The target is a VapB-type antitoxin from Acidianus: MKIKIWKEWYDILLKLSKDKRTTLEELIKEIMKTKDCINLPRVNTSKKKEINLNLNYTEKEVLERIEKFLFCD

The starting antibody Fv, numbered sequentially along each chain: VH: EVQLVQSGAEVKKPGESLKISCKGSGYPFTDSHDGWVRQMPGKGLEWMGIINLRLSYARYSPSFQGQVTISADKSITTAYLQWSSLKASDTAMYYCARRERGGSIRFDYWGQGTLVTVSS VL: DIVMTQTPLSSPVTLGQPASISCRSSQSLLNSNGNNYLSWLQQRPGQPPRLLIYKASNRDSGVPDRFSGSGAGTDFTLKISRVEAEDVGVYYCMQLYQLPLTFGGGTKVEIK

Modelled complex:
Amino acid sequence: MKIKIWKEWYDILLKLSKDKRTTLEELIKEIMKTKDCINLPRVNTSKKKEINLNLNYTEKEVLERIEKFLFCD
Amino acid sequence: EVQLVQSGAEVKKPGESLKISCKGSGYPFTDSHDGWVRQMPGKGLEWMGIINLRLSYARYSPSFQGQVTISADKSITTAYLQWSSLKASDTAMYYCARRERGGSIRFDYWGQGTLVTVSS
Amino acid sequence: DIVMTQTPLSSPVTLGQPASISCRSSQSLLNSNGNNYLSWLQQRPGQPPRLLIYKASNRDSGVPDRFSGSGAGTDFTLKISRVEAEDVGVYYCMQLYQLPLTFGGGTKVEIK
């Protein structure tokens, strides 16, 4: 599936995946399975990035869970 | 009791490196963020950056990106702010502050400050 | 960047009288969850900053009830109902809505 995500959110997730020695897709799969969050401050967003994921979720479900994971709010 | 204790005052020359510390105690260190704030003599507060201590992931103000490094050592519950090459304009008071993990989103505890003086 | 503008720059106040400090942000600080991510800090002379108010109106633990915060969106106010000698210092608003985090320029409260 294709999703459009804020570039800044993508950059955070990419860094987290590299630090955990995993892929972006595997990181997002793990995020979808948990209720945990990391409470980062929100970031200025202006540009979206398109990514391809092999997941059984809707774009809305993935983006909502990513937002909750990153910011806890 | 929650405490943030910073390293002592520093007197340095331009071009020297420096690493100052902020030791947290009395709370689950990795459940929080450590933020750094600069206050130049007689001036207001400037946010420098913040590190998520669970992930060791730092974010910087654009004004400080590439100028400083924020890091942490979880084993001794200590966060760091460091310069590879100090400038006279780095003369300031530097505070660390805890941002708790909860949804209240606040800097609720502050260190006592570390005065850094950089002069020829 | 979200610009935070404080007024007044200086607020000389007679002991026992109220003080009121304004903070305006260049963008709304209201999150979709209904919270305004605005804090007020106090810095007494020679001291580190101290949290007074978070999320616009919530007093931090141990903060006297003479301090109150109000406002929403882009306009926020800190009030001190009766100024005491220990309230002398500089007050800052700070937005925690998004990076980079930013402060107002400060308001000096002093006894006249």

All structures and binding changes here are computed predictions rather than measurements.

The first mutant makes two light-chain swaps, L:Tyr37→Leu and L:Leu99→Val (L: and H: mark the antibody's light and heavy chains; target residues have no prefix). L:Tyr37 in CDR-L1 grazes Asp73, while L:Leu99 in CDR-L3 rests on Pro41 and Val43 and shares a backbone hydrogen bond with Arg42. The pair is predicted to leave the antibody less able to bind, so the starting design remains the parent. No reliable complex emerges, and neither swap can be singled out.

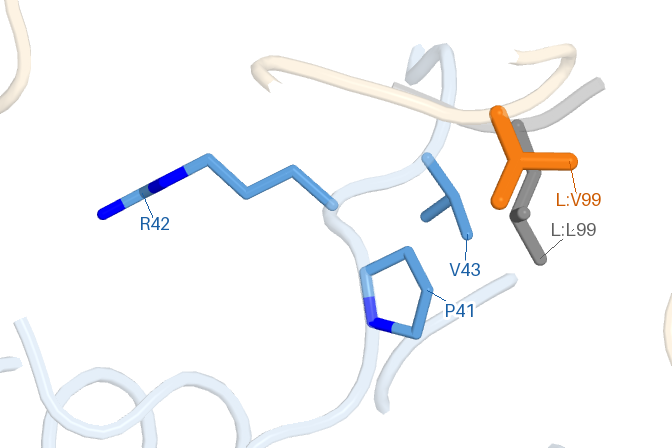
L:Leu99→Val beside Pro41, Arg42 and Val43, with the old side chain gray, the new one orange and target residues blue. In every panel, a dashed line is a polar contact in that particular model; only those that persist from model to model count as bonds in the text.

Next, L:Gln98→Val replaces a CDR-L3 glutamine that lies against Arg42. The mutant is computed to perform better than the parent and takes its place. Valine touches both Arg42 and Val43, while L:Tyr37 gains a hydrogen bond to Asp73 and L:Tyr97 settles against Arg42. A compact nonpolar side chain probably suits Val43 and the hydrocarbon stem of Arg42.

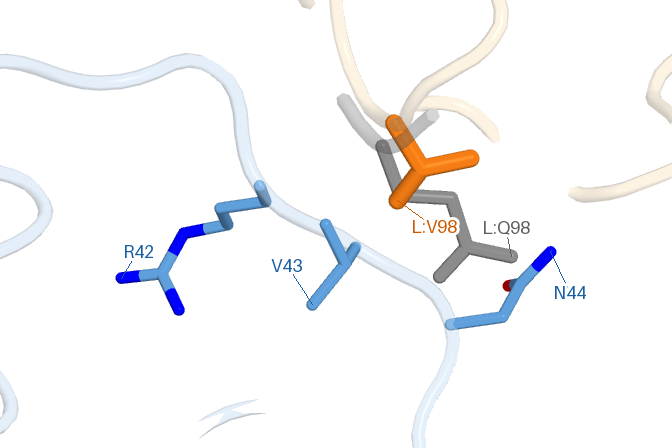
L:Gln98→Val beside Arg42, Val43 and Asn44.

L:Asn31→Asp and L:Val98→Asp alter a CDR-L1 residue that skims Arg42 and Asp73, along with the new valine on Arg42 and Val43. Together they produce a large predicted loss in binding and are dropped. The mutant cannot be placed confidently. Despite the positive Arg42 nearby, these carboxylates may repel Asp73 or sit poorly against Val43.

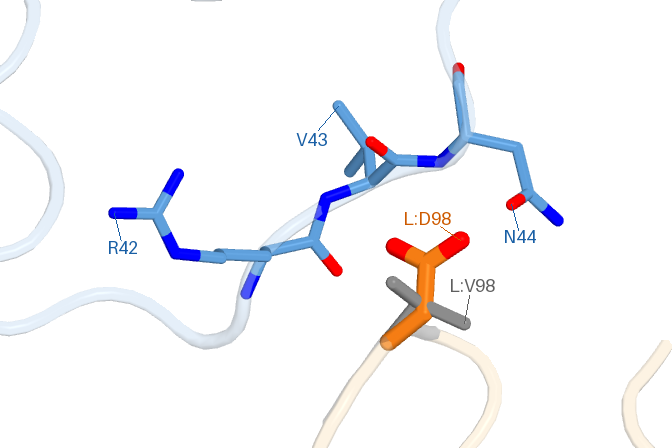
L:Val98→Asp, laid onto the parent's pose, near Arg42, Val43 and Asn44.

L:Val98→Phe and L:Leu99→Asp change the neighbours that cover Pro41, Arg42 and Val43. This mutant is expected to be far less able to bind, and the parent stays. Its binding geometry is uncertain, but the ring could crowd the site, or aspartate could pay a penalty for shedding water against a nonpolar surface.

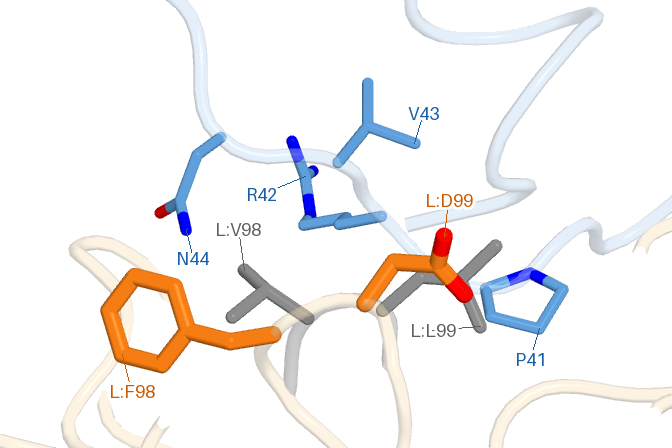
L:Leu99→Asp and L:Val98→Phe, laid onto the parent's pose, along Pro41 to Asn44.

In CDR-H2, H:Arg54→Gly comes with H:Tyr57→Arg. The parent's arginine forms a salt bridge with Asp36, and its tyrosine lies against Ile12, Lys15, Leu16 and Leu40. The mutant performs far worse in the prediction and is set aside, with no dependable structure. Glycine cannot keep the salt bridge, and arginine would bring positive charge to a largely nonpolar patch beside Lys15, so either swap could be responsible.

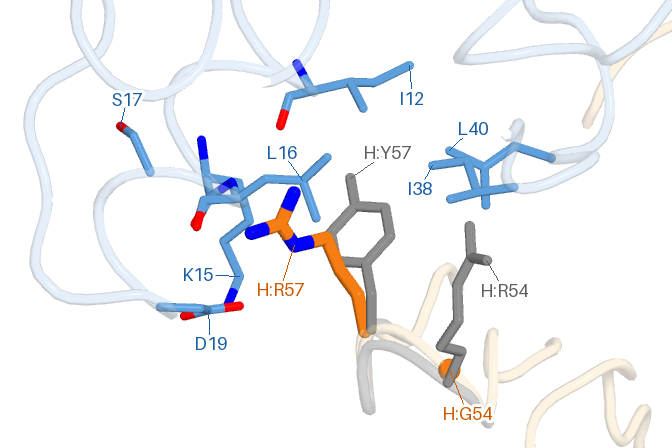
H:Tyr57→Arg and H:Arg54→Gly, laid onto the parent's pose, near Ile12, Lys15, Leu16, Ile38 and Leu40.

L:Val98→Lys changes only the valine on Arg42 and Val43. It produces a loss in modelled binding, so valine is retained. Lysine merely brushes Arg42 and Asn44 and gives up Val43. The lost packing probably matters, and a positive charge beside Arg42 may add to the cost.

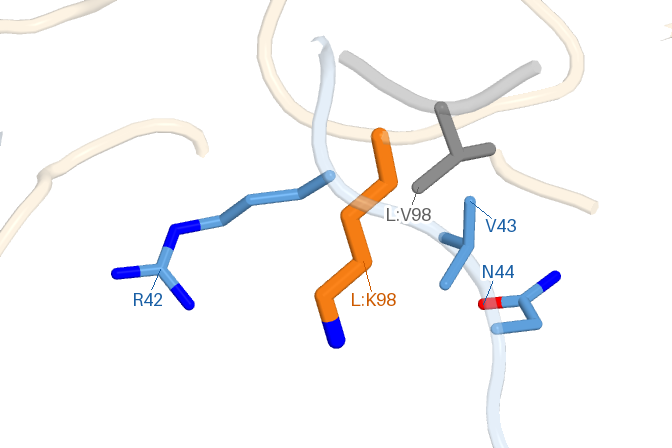
L:Val98→Lys beside Arg42, Val43 and Asn44.

In CDR-H3, H:Arg101→Tyr replaces a residue that hydrogen-bonds to the Cys37 backbone and, through its own backbone, to Asn39. The antibody is predicted to be about as able to bind as before, and the parent is unchanged. Tyrosine bonds to the backbones of Cys37 and Ile38 and leans on Ile38 and Asn39, but the H:Arg54 salt bridge to Asp36 disappears. The gains and losses may cancel.

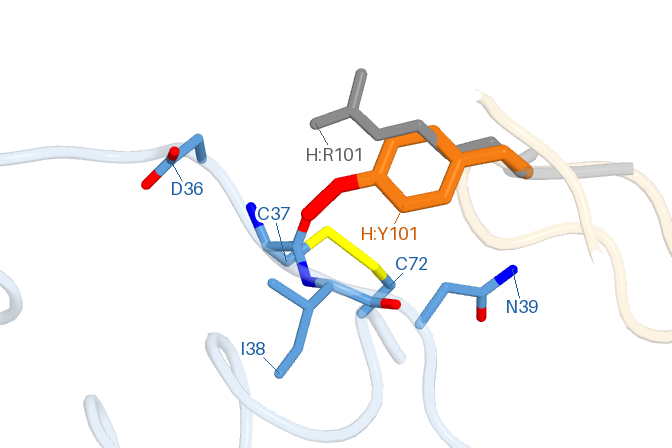
H:Arg101→Tyr with Asp36 to Asn39 and Cys72.

H:Leu55→Val shortens a CDR-H2 side chain touching Leu16 and Ile38. Its computed performance is on par with the parent's, and leucine stays. Valine reaches the same residues, suggesting that either aliphatic side chain serves. Elsewhere, L:Asn31 takes over the Asp73 hydrogen bond from L:Tyr37, and H:Arg99 loses contact with Pro41.

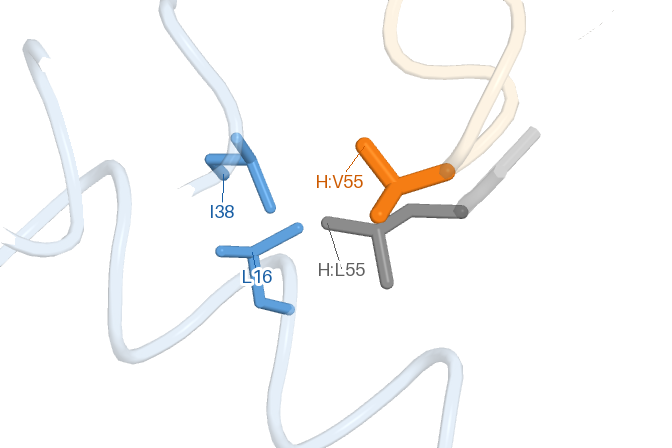
H:Leu55→Val beside Leu16 and Ile38.

L:Tyr97→Asn replaces the CDR-L3 tyrosine resting on Arg42. The swap produces a large loss in predicted binding and is discarded. No convincing bound arrangement is found. An aromatic ring offers arginine a broad surface that the small, polar asparagine probably cannot supply.

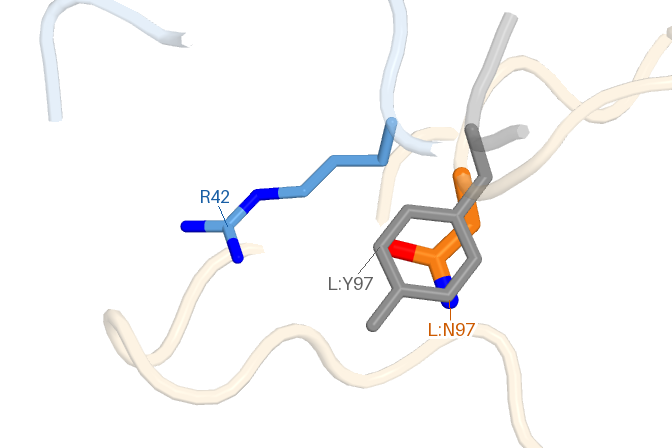
L:Tyr97→Asn beside Arg42.

In CDR-H1, H:His33→Asn changes a histidine that touches Asn39 and hydrogen-bonds to the backbones of Ile38 and Asn39. The mutant is expected to be far better able to bind and becomes the parent. Asparagine keeps only the bond to the Asn39 backbone, but H:Asn52 now bonds there too, and H:Ile105 meets Asp73. H:Arg101 trades its backbone bond to Asn39 for packing. The smaller residue may let the surrounding loops fit the target more closely.

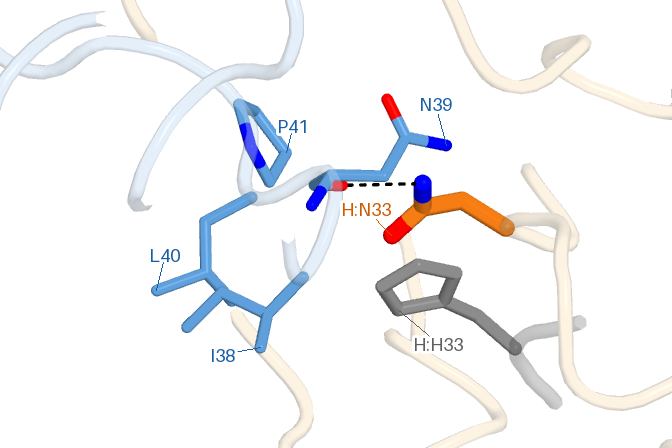
H:His33→Asn beside Ile38, Asn39, Leu40 and Pro41.

H:Arg54→Tyr replaces an arginine that now pairs with Asp36, bonds to the Cys37 backbone and lies against Ile38. The mutant is modelled as performing far worse than the parent, so arginine remains. Its placement is unresolved, but a neutral ring cannot form the salt bridge, which suggests that charge matters here.

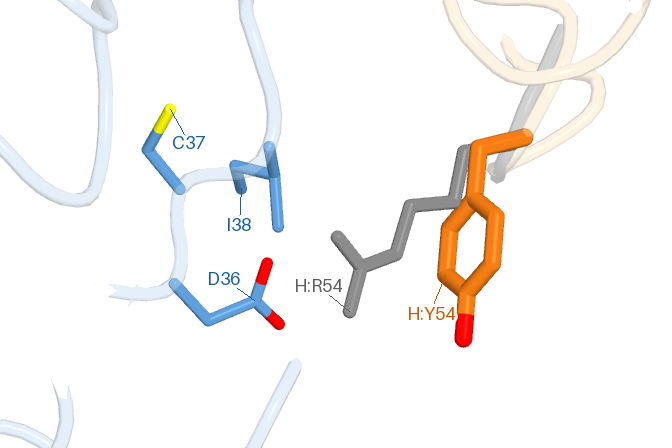
H:Arg54→Tyr, laid onto the parent's pose, near Asp36, Cys37 and Ile38.

L:Leu99→Gln changes the leucine that covers Pro41 and Val43 and bonds backbone to backbone with Arg42. It produces a large computed loss in binding and is not kept. Glutamine retains the Arg42 bond and Pro41 contact, even adding a hydrogen bond to the Pro41 backbone, but loses Val43. Among other shifts, L:Val98 leaves Arg42 and H:Asn52 loses its bond to Asn39. The new hydrogen bond apparently cannot make up for leucine's nonpolar fit.

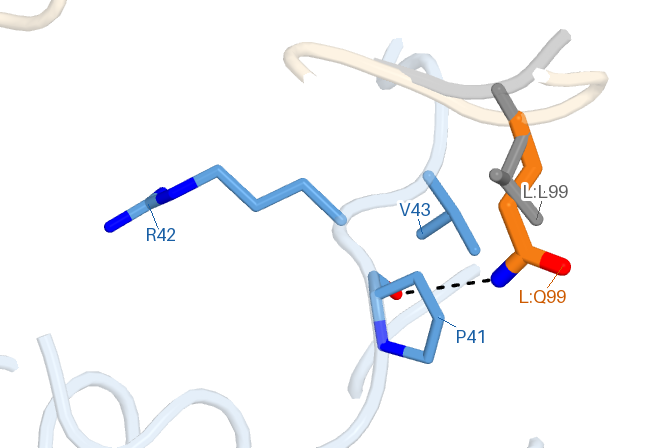
L:Leu99→Gln beside Pro41, Arg42 and Val43.

H:Arg99→Glu is paired with L:Tyr37→Arg. In the parent, H:Arg99 of CDR-H3 hydrogen-bonds to the backbone and side chain of Asn39, while L:Tyr37 touches and bonds to Asp73. The mutant is predicted to be far less able to bind and is dropped. Glutamate scarcely reaches Asn39. L:Arg37 forms a salt bridge with Asp73 but sits near the like-charged Arg42, which loses its packing with L:Tyr97 and L:Val98. Either disruption could outweigh the new bridge.

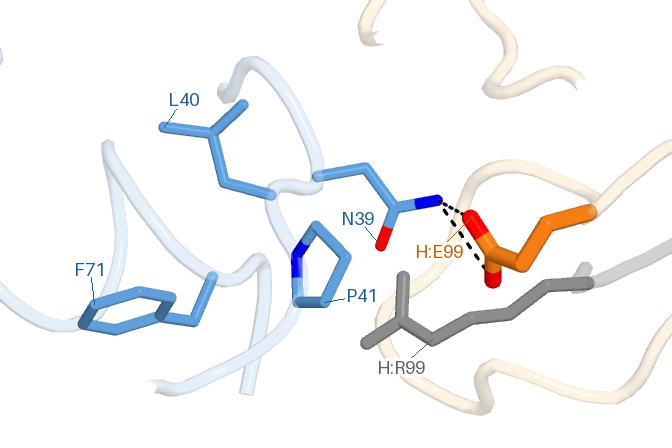
H:Arg99→Glu with Asn39, Leu40, Pro41 and Phe71.

H:Asn52→Ile and H:Arg99→Trp replace a CDR-H2 asparagine, which touches Leu40 and bonds to the Ile38 and Asn39 backbones, and the same arginine on Asn39. The mutant performs better in the prediction, and both swaps pass into the parent. Isoleucine lies against Leu40 and Pro41, while tryptophan covers Pro41 and hydrogen-bonds to Asn39. H:Tyr57 gains contact with Ile12, although H:Arg101 and H:Ile105 lose their packing on Asn39 and Asp73, respectively. Nonpolar burial around Pro41 plausibly repays the lost hydrogen bonds, but the credit belongs to the pair.

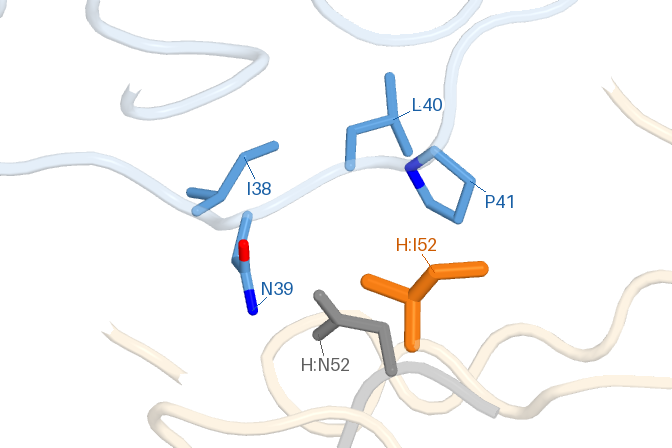
H:Asn52→Ile beside Ile38, Asn39, Leu40 and Pro41.

H:Ile52→Asn and L:Val98→Gln restore starting residues where isoleucine touches Leu40 and Pro41 and valine touches Arg42 and Val43. They produce a loss in predicted binding, and the parent stands. Asparagine regains the Ile38 backbone bond but loses Pro41. Glutamine lies against Val43 and Asn44, and neither it nor L:Tyr97 holds Arg42. Since valine has already outperformed glutamine on its own, this result does not establish what H:Ile52 contributes.

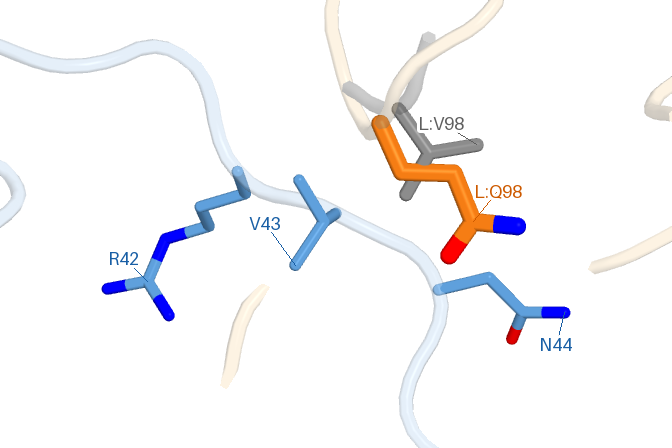
L:Val98→Gln beside Arg42, Val43 and Asn44.

H:Arg54→Tyr and L:Val98→Gln change the arginine on Asp36, Cys37 and Ile38 and the valine on Arg42 and Val43. The antibody is expected to be far less able to bind, so neither swap is kept. Tyrosine rests on Leu16 and Ile38 without the salt bridge or the Cys37 bond, and glutamine touches only Arg42. New hydrogen bonds from H:Trp99 and H:Arg101 to the target backbone apparently fail to compensate, in line with the earlier single swaps at both positions.

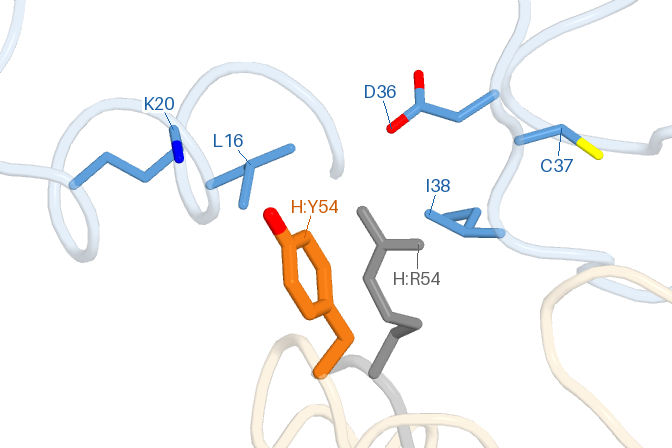
H:Arg54→Tyr with Leu16, Lys20, Asp36, Cys37 and Ile38.

The best design carries L:Gln98→Val, H:His33→Asn, H:Asn52→Ile and H:Arg99→Trp, and is predicted to bind far better than the start, with a confidently modelled interface: VH: EVQLVQSGAEVKKPGESLKISCKGSGYPFTDSNDGWVRQMPGKGLEWMGIIILRLSYARYSPSFQGQVTISADKSITTAYLQWSSLKASDTAMYYCARWERGGSIRFDYWGQGTLVTVSS VL: DIVMTQTPLSSPVTLGQPASISCRSSQSLLNSNGNNYLSWLQQRPGQPPRLLIYKASNRDSGVPDRFSGSGAGTDFTLKISRVEAEDVGVYYCMQLYVLPLTFGGGTKVEIK

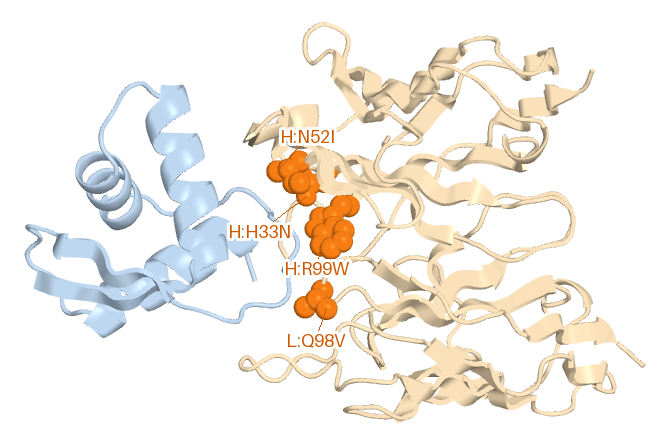
The final complex, with the target pale blue, the antibody pale orange and side chains that differ from the start as orange spheres.

The predictions favor a binder that follows the target loop from Asp36 to Val43 and matches its changing chemistry. At one end, they favor positively charged H:Arg54 against Asp36 and the small, polar H:Asn33 on the Asn39 backbone, with H:Trp99 and the H:Glu100 backbone also bonding to Asn39. Further along, they favor nonpolar cover: H:Ile50, H:Ile52 and H:Trp99 around Pro41, L:Leu99 across Pro41 and Val43, and compact L:Val98 with aromatic L:Tyr97 on Arg42. On the flanks, H:Leu55 and H:Tyr57 meet the helix bearing Ile12, Lys15 and Leu16, and L:Tyr37 bonds to Asp73. H:Leu55 tolerates valine, and H:Arg101 tolerates tyrosine.

The predictions disfavor giving up the Asp36 salt bridge or the L:Tyr97 ring, replacing L:Val98 or L:Leu99 with polar residues, and adding charge of either sign around Arg42. They also caution against gaining a hydrogen bond or salt bridge at the expense of packing on Arg42 and Val43.